# Antibody Fv edits against a DUF1659 domain-containing protein

The starting design was an antibody Fv that the prediction could not place on its target with any confidence. The target was a DUF1659 domain-containing protein from Lactobacillaceae, possibly a single domain of it. Nothing here was measured, and all structures and effects on binding came from structure prediction.

Target sequence: MKKTWIKANATYTMVGAGHEKGLRRNFTNVVEDVSDEQLTKFGAVLADLSGDSFEKVVVNNATIIAE

Starting design: VH: EVQLVESGGGLVQPGGSLRLSCAASGFTSDPLLGSWVRQAPGKGLEWVATINPARNAIYYLDSVKGRFTISRDSSKNTLYLQMNSLRAEDTAVYYCAPQDENGVFYWGQGTLVTVSS VL: DIQMTQSPSSLSASVGDRVTITCKASQNIDLYFAWYQQKPGKAPKTLIYLAFALHTGVPSRFSGSGSGTDFTLTISSLQPEDFATYFCLQFKGGIGTFGQGTKVEIK

A model of the two together, with the target as the first chain:
Amino acid sequence: MKKTWIKANATYTMVGAGHEKGLRRNFTNVVEDVSDEQLTKFGAVLADLSGDSFEKVVVNNATIIAE
Amino acid sequence: EVQLVESGGGLVQPGGSLRLSCAASGFTSDPLLGSWVRQAPGKGLEWVATINPARNAIYYLDSVKGRFTISRDSSKNTLYLQMNSLRAEDTAVYYCAPQDENGVFYWGQGTLVTVSS
Amino acid sequence: DIQMTQSPSSLSASVGDRVTITCKASQNIDLYFAWYQQKPGKAPKTLIYLAFALHTGVPSRFSGSGSGTDFTLTISSLQPEDFATYFCLQFKGGIGTFGQGTKVEIK
Repeated sequence: MKKTWIKANATYTMVGAGHEKGLRRNFTNVVEDVSDEQLTKFGAVLADLSGDSFEKVVVNNATIIAE
Repeated sequence: EVQLVESGGGLVQPGGSLRLSCAASGFTSDPLLGSWVRQAPGKGLEWVATINPARNAIYYLDSVKGRFTISRDSSKNTLYLQMNSLRAEDTAVYYCAPQDENGVFYWGQGTLVTVSS
Repeated sequence: DIQMTQSPSSLSASVGDRVTITCKASQNIDLYFAWYQQKPGKAPKTLIYLAFALHTGVPSRFSGSGSGTDFTLTISSLQPEDFATYFCLQFKGGIGTFGQGTKVEIK
């Protein structure tokens, strides 16, 4: 069995005036070993620039398992 | 599609004045801040001025303070740079560089300002 | 003021090479950092924003990494259209500061 990581993306939910239910912003090319701290720092910068609040981030990983 | 058109450059003698304009279109919301960046012939990029209306803040490169004034007309999506008391060292291509809500700076084609000594 | 020290100032490389360019900030700038490409006679183009986010239309061979003070631009397999000058930018605070640039030339 070979396990090969392929890719990851991070989807941030930003909440603020005009998008109280959340605006999703997707970012590709996330490294396999991204830390919670790195994800949180990125979200804080997005919040600072947009004036929104960073609510959550979902990291999606794709991995192949093959023989 | 974001589009930026700089205008107002030209040839001027030392001590003269020019007013640069940057008309912006294609942003999904008003840019968070506006800025001017210049590049002297054969040289690197130099940040000249920033206007951040959300924070009621304006900043200038030290060498242009008191001579240059940045302003913005949000109703026309236009950024301005009034340049007074021009010096030979102000000769450069001037780019406007507004920032969108993602922190991305956009660049126009630039407008050439030549101050001949 | 925040200074950006970019290295190398120039490099020669062949098509297909992996190229790495670095910028170091004089103080912590978190992720308020971007990479630009500029060809002679042209305006700069955004490659990477917020240190590692790939701008729309930029090929995936470009990547950015780092946070705080040390930042890296990598081109995984250099292409003919990648010969240009590359600049880093910090924009934490009111006035941004560019690195002095890295000229990437064909060997």

Residues are numbered sequentially along each chain. Each variant was made from, and compared with, the best design so far.

## Heavy-chain P31D/Q99M

Under heavy-chain P31D/Q99M, predicted affinity for the target held about steady. The edits replaced a rigid CDR-H1 proline with an acid and a polar CDR-H3 amide with a flexible hydrophobic side chain. The binder still had no dependable placement, and neither edit was kept.

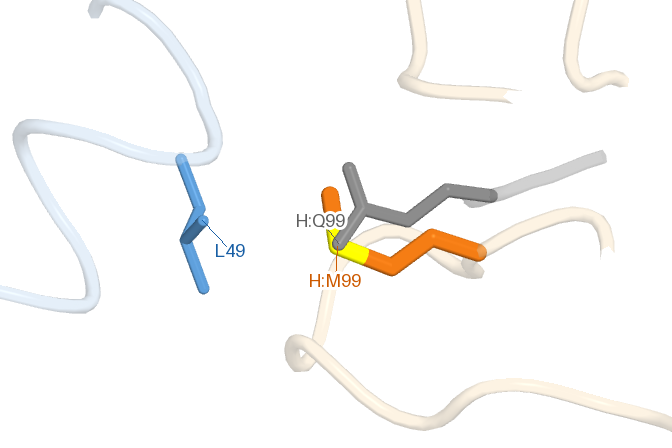
Heavy-chain Q99M with target L49, showing the old side chain in gray, the new one in orange and the target in blue. In every panel, a dashed line is a polar contact in that particular model; only those that persist from model to model count as bonds in the text.

## Heavy-chain R55Y and light-chain Y32F

Heavy-chain R55Y with light-chain Y32F yielded a binder predicted to be looser. CDR-H2 lost a positive charge and CDR-L1 a hydroxyl, both capable of polar contacts. With no reliable pose before or after, neither loss could be singled out, and the pair was dropped.

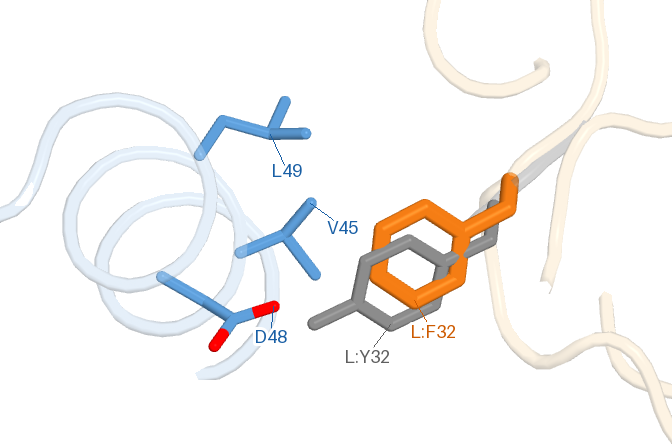
Light-chain Y32F with target V45, D48 and L49.

## Light-chain Y32M/F52I

With light-chain Y32M/F52I swapped in, the Fv ended up a weaker predicted binder. Aliphatic side chains replaced aromatic rings in CDR-L1 and CDR-L2. Those flat surfaces may have been useful, but the pose was too uncertain to tell, and both rings were retained.

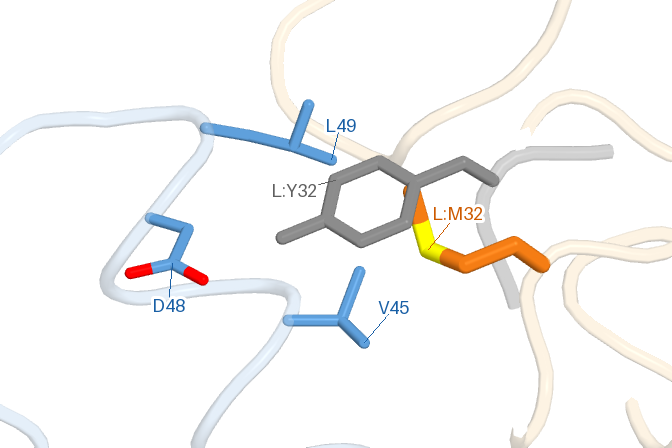
Light-chain Y32M with target V45, D48 and L49.

## Light-chain L54M

Under light-chain L54M, computed affinity stayed about level. This exchange of similarly sized hydrophobic residues in CDR-L2 left the binding position unresolved and was not carried forward.

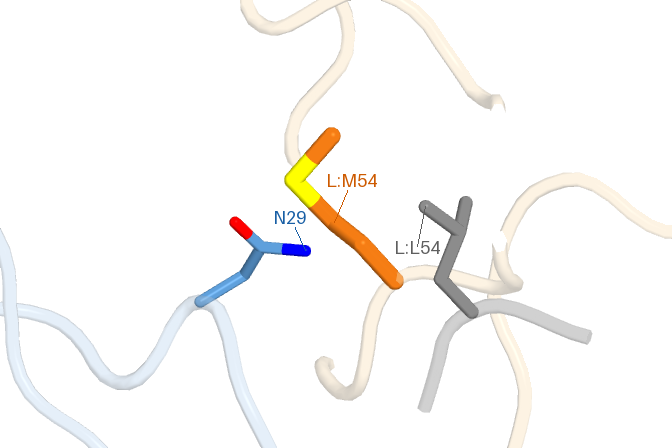
Light-chain L54M with target N29.

## Light-chain F52Y

Light-chain F52Y yielded a binder predicted to be roughly equivalent to the best design so far. The CDR-L2 ring gained a hydroxyl, but no definite interface emerged, and phenylalanine stayed.

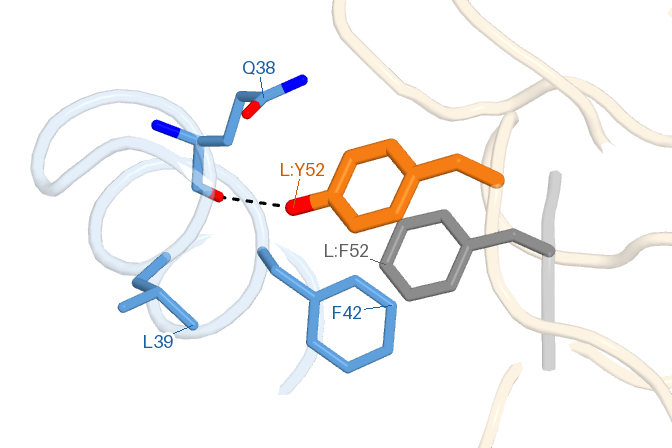
Light-chain F52Y with target Q38, L39 and F42.

## Light-chain Y32L/G94R

Swapping in light-chain Y32L/G94R left a weaker binder in the prediction. CDR-L1 lost its tyrosine, while a flexible CDR-L3 glycine became large and charged. No trustworthy contacts were available to explain the result. Still, all three variants lacking light-chain Y32 had fared worse, each with a different second edit, which suggested that the tyrosine mattered. Both edits were discarded.

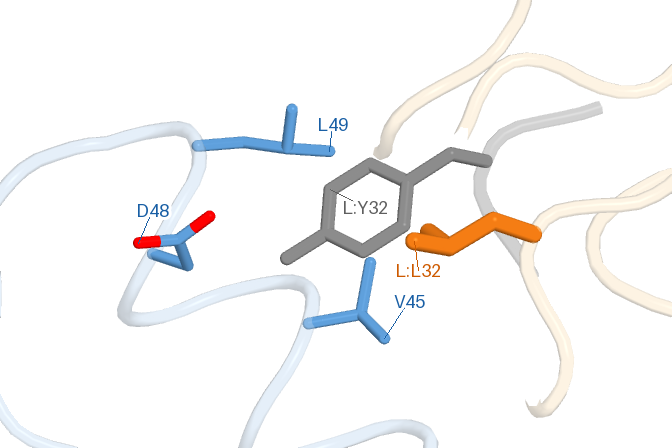
Light-chain Y32L with target V45, D48 and L49.

## Heavy-chain E101Y

Under heavy-chain E101Y, modelled affinity was essentially unchanged. Trading a CDR-H3 acid for an aromatic ring did not settle the Fv on the target, so the starting design remained the best design so far.

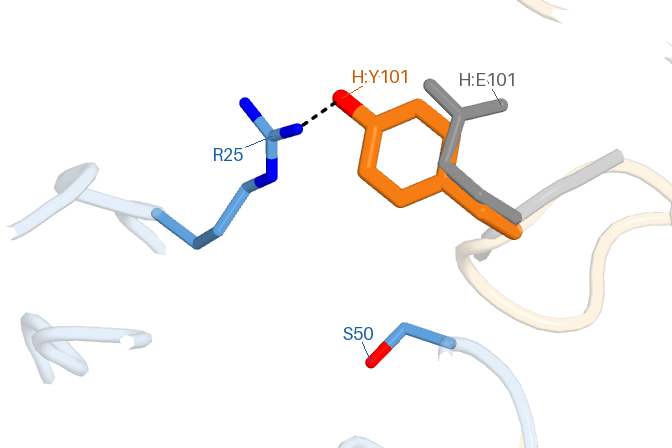
Heavy-chain E101Y with target R25 and S50.

## Heavy-chain N52R and light-chain L31Y

Heavy-chain N52R with light-chain L31Y yielded a far tighter predicted binder, and the Fv now took up a well-defined position. In CDR-L1, the new Y31 lay against K41 and F42 on a target helix. A tyrosine ring suits such a spot, since it can meet both a lysine's hydrocarbon stem and another ring. Heavy-chain R52, in CDR-H2, made no consistent target contact.

The contacts pointed toward the tyrosine, but the edits were not tested separately. Both were carried forward.

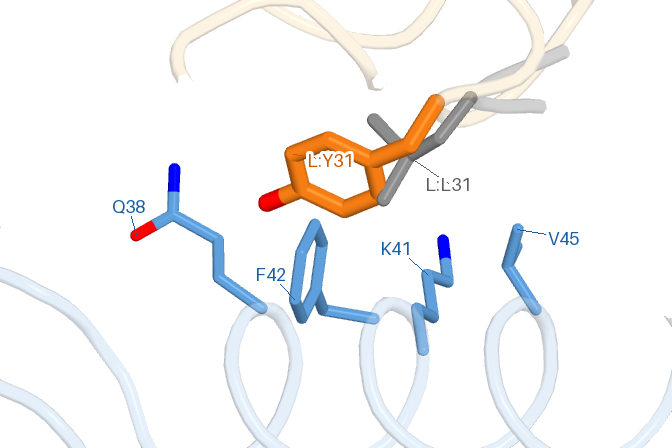
Light-chain L31Y with target Q38, K41, F42 and V45.

## Light-chain Y31F/Y49L

With light-chain Y31F/Y49L swapped in, the Fv became a much weaker predicted binder. Light-chain F31 still rested on target K41 and F42. Framework Y49, however, had packed against F27 on a target strand, and the shorter leucine lost that contact. This was a plausible cause, although the missing hydroxyl at light-chain position 31 could also have contributed.

Heavy-chain R52 gained a salt bridge to target D48, and light-chain F91 gained packing on target L49. These evidently did not compensate, and the variant was dropped.

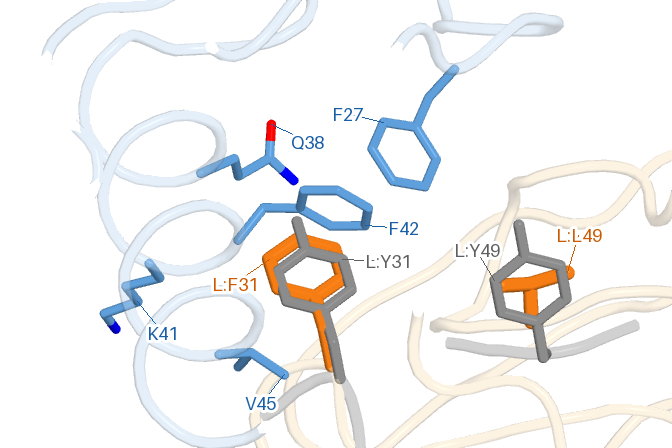
Light-chain Y31F/Y49L with target F27, Q38, K41, F42 and V45.

## Light-chain A53V

Under light-chain A53V, predicted affinity went down. Both alanine and valine at this CDR-L2 position packed against target F27, but with valine the neighboring light-chain F52 lost its own contact with that ring. The branched side chain may have crowded a spot where a methyl group was enough. Alanine was retained.

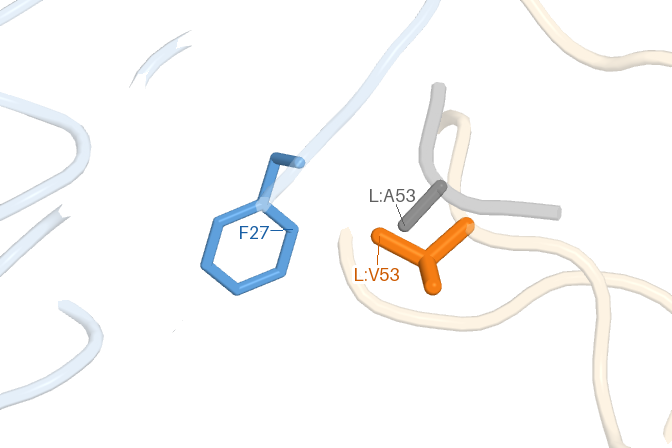
Light-chain A53V with target F27.

## Light-chain Y31S/A53T

Light-chain Y31S/A53T yielded a far looser binder in the prediction, one that could no longer be placed reliably. Serine removed the ring that had covered target K41 and F42, while threonine put a branched, polar group where alanine had met target F27. Either could have hurt, particularly as the similarly shaped valine had already fared poorly at light-chain position 53. Neither was kept.

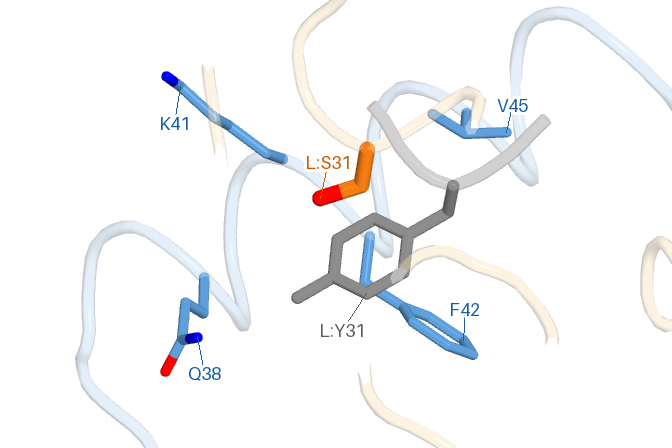
Light-chain Y31S with target Q38, K41, F42 and V45.

## Light-chain Y31H/F91L

Swapping in light-chain Y31H/F91L produced a much weaker predicted binder, again without a dependable pose. Histidine offered a smaller, more polar ring than the tyrosine that had lain on target K41 and F42. In CDR-L3, F91 had only grazed target L49, though it might also have supported nearby loops. The pair was rejected. All three replacements of light-chain Y31 had now accompanied large losses, but none had been made alone.

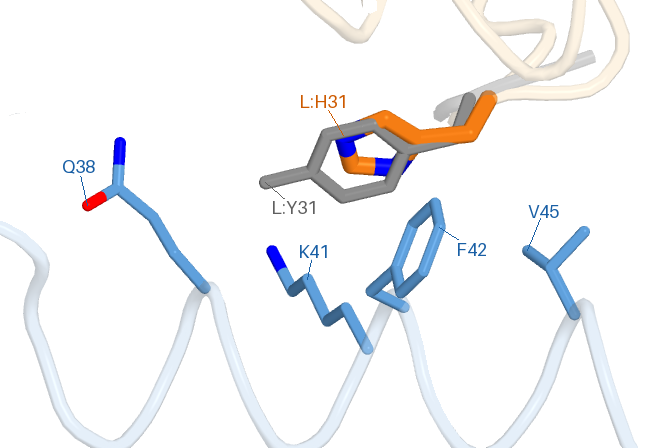
Light-chain Y31H with target Q38, K41, F42 and V45.

## Heavy-chain G103A and light-chain L50R

Under heavy-chain G103A with light-chain L50R, computed affinity fell sharply, and the pose shifted. The CDR-H3 glycine had brushed target L49, and alanine made similarly light contact with target F42, L46 and L49. In CDR-L2, arginine still packed on target F42, but brought a charge to a hydrophobic spot that had suited leucine.

Light-chain Y31 traded target F42 for Q38. Heavy-chain E101 moved from target S50 to R25, and heavy-chain N102 lost a hydrogen bond to target R25 while gaining packing on F27. Either the added methyl group or the charge could have displaced the Fv, and both edits were dropped.

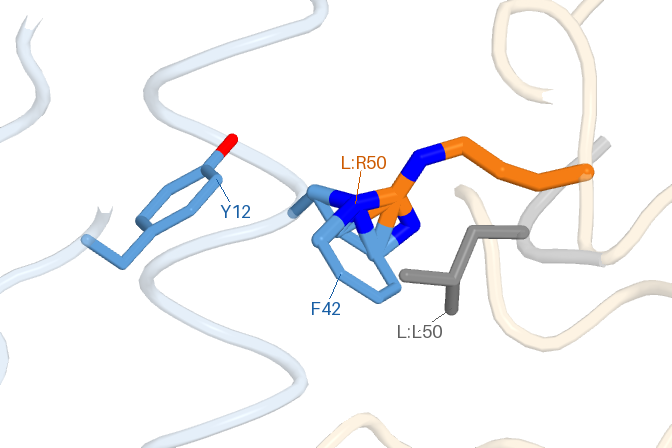
Light-chain L50R with target Y12 and F42, the old binder laid onto the new pose.

## Light-chain D30S/L54P

Light-chain D30S/L54P yielded a tighter predicted binder. In CDR-L1, serine skimmed target K41 and V45 just as aspartate had. In CDR-L2, leucine had made no lasting contact, whereas proline lightly touched T28 and N29 in a target loop. Heavy-chain N102 gained packing on target R25, and heavy-chain E101 lost it on target S50.

These small changes did not clearly explain the gain. Proline may have stiffened its loop, or serine may have been easier to accommodate beside a hydrophobic valine. Both edits were carried forward.

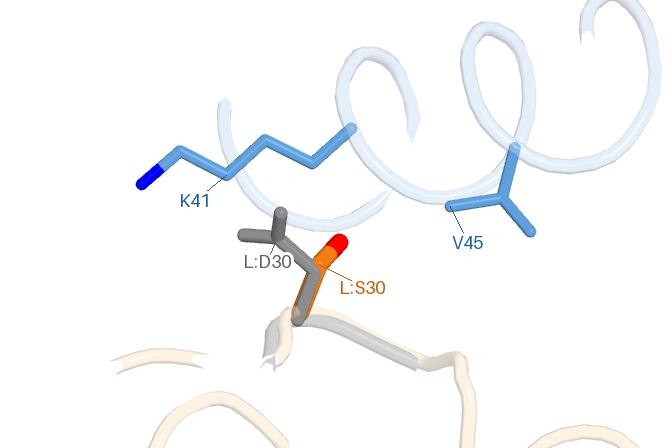
Light-chain D30S with target K41 and V45.

## Heavy-chain V104S

With heavy-chain V104S swapped in, the Fv ended up a stronger predicted binder. Neither side chain at this CDR-H3 position held a contact with the target. Elsewhere, heavy-chain R52 gained a salt bridge to target D48 and a hydrogen bond to its backbone, and heavy-chain E101 took over from N102 in packing on target R25.

The effect therefore appeared indirect, perhaps because the smaller, polar serine let the heavy-chain loops settle differently. The edit joined the best design so far.

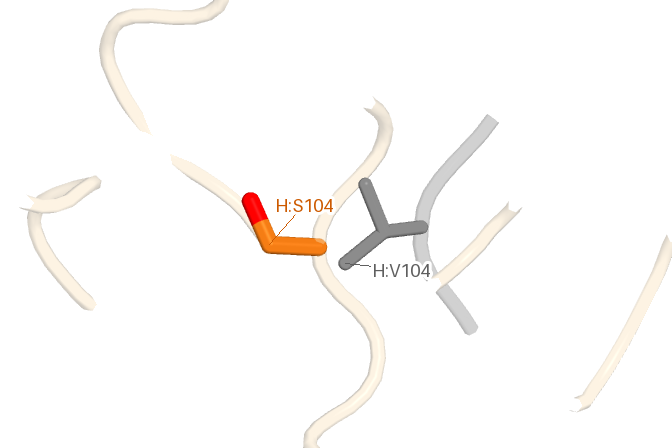
Heavy-chain V104S, with no target residue close enough to be drawn.

## Heavy-chain N102V

Under heavy-chain N102V, predicted affinity held about steady. The CDR-H3 asparagine had sat loosely by target R25, F27 and L46, and valine packed more closely on R25 and F27. The added hydrophobic contact brought no clear benefit, so asparagine stayed.

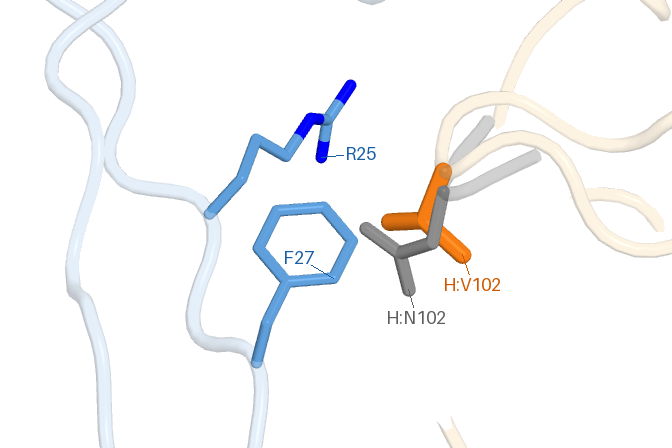
Heavy-chain N102V with target R25 and F27.

## Heavy-chain L32V and light-chain F52D

Heavy-chain L32V with light-chain F52D yielded a binder modelled as far looser. In CDR-H1, leucine had packed on target L49 and S50, but valine reached only L49. In CDR-L2, phenylalanine had spanned target F27, T28 and F42, while aspartate scarcely met F42. A small acid is a poor match for two aromatic rings, though the shortened heavy-chain residue may have shared the blame. Neither edit was kept.

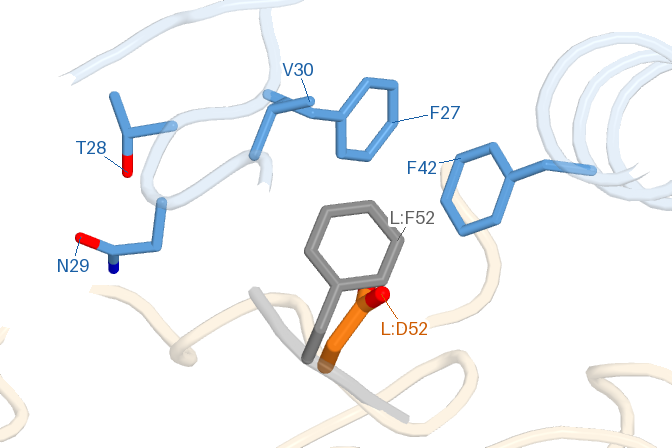
Light-chain F52D with target F27, T28, N29, V30 and F42.

## Heavy-chain L32I

Swapping in heavy-chain L32I left the Fv a weaker predicted binder. Like valine, isoleucine kept target L49 and lost S50. Both branch next to the backbone, so leucine's shape probably mattered here as well as its hydrophobicity. Leucine was retained.

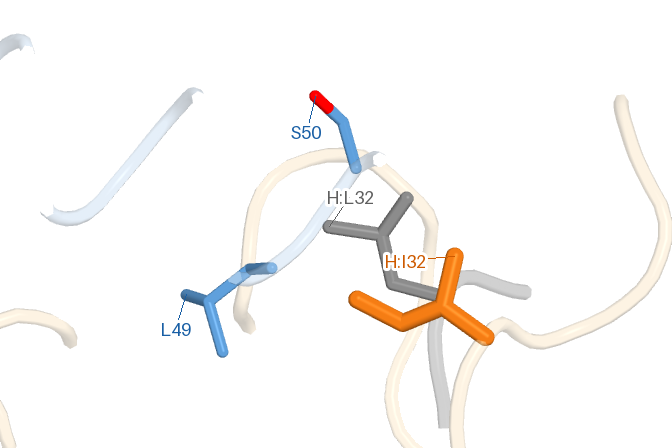
Heavy-chain L32I with target L49 and S50.

## The final design

The best design overall carried heavy-chain N52R/V104S and light-chain D30S/L31Y/L54P. It had a confidently modelled interface and was predicted to bind far better than the start.

Final design: VH: EVQLVESGGGLVQPGGSLRLSCAASGFTSDPLLGSWVRQAPGKGLEWVATIRPARNAIYYLDSVKGRFTISRDSSKNTLYLQMNSLRAEDTAVYYCAPQDENGSFYWGQGTLVTVSS VL: DIQMTQSPSSLSASVGDRVTITCKASQNISYYFAWYQQKPGKAPKTLIYLAFAPHTGVPSRFSGSGSGTDFTLTISSLQPEDFATYFCLQFKGGIGTFGQGTKVEIK

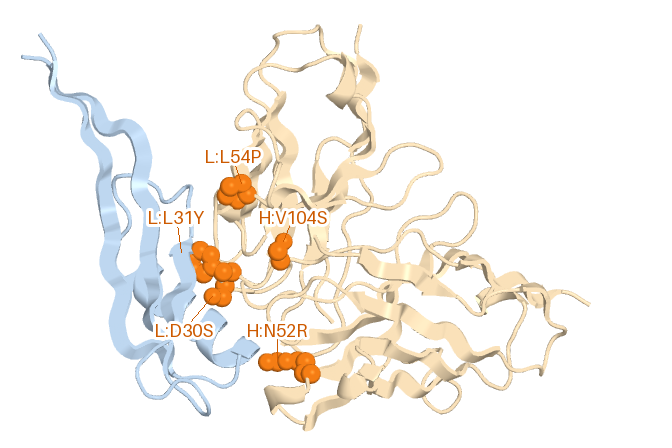
The whole final complex, with the target in pale blue, the binder in pale orange and side chains that differ from the start as orange spheres.

## What this target wants from a binder

The predictions favored aromatic and hydrophobic cover for target F27 and the helical face bearing F42, V45 and L49. Light-chain Y31 lay on target K41 and F42, light-chain Y49 on F27, and light-chain L50 on F42, while light-chain F52 spanned F27, T28 and F42. Light-chain Y32 combined packing on target V45 and L49 with a hydrogen bond to D48, a dual role that would explain why no replacement suited it. Target L49 was also enclosed by light-chain F91 and heavy-chain L32 and Q99.

Complementary charges flanked this packing. Heavy-chain R52 and R55 each formed a salt bridge and a backbone hydrogen bond with target D48, and heavy-chain E101 paired with target R25. The models also favored serine at heavy-chain position 104, which made no steady contact itself, and light-chain S30 and P54 as a pair, with the proline resting on target N29.

Single edits argued against valine in place of light-chain A53 and isoleucine in place of heavy-chain L32, and showed no clear reward for a hydrophobic residue at heavy-chain position 102. With less certainty, because the edits came in pairs, the predictions disfavored replacing the light-chain aromatic residues with smaller side chains or placing a charge against target F42.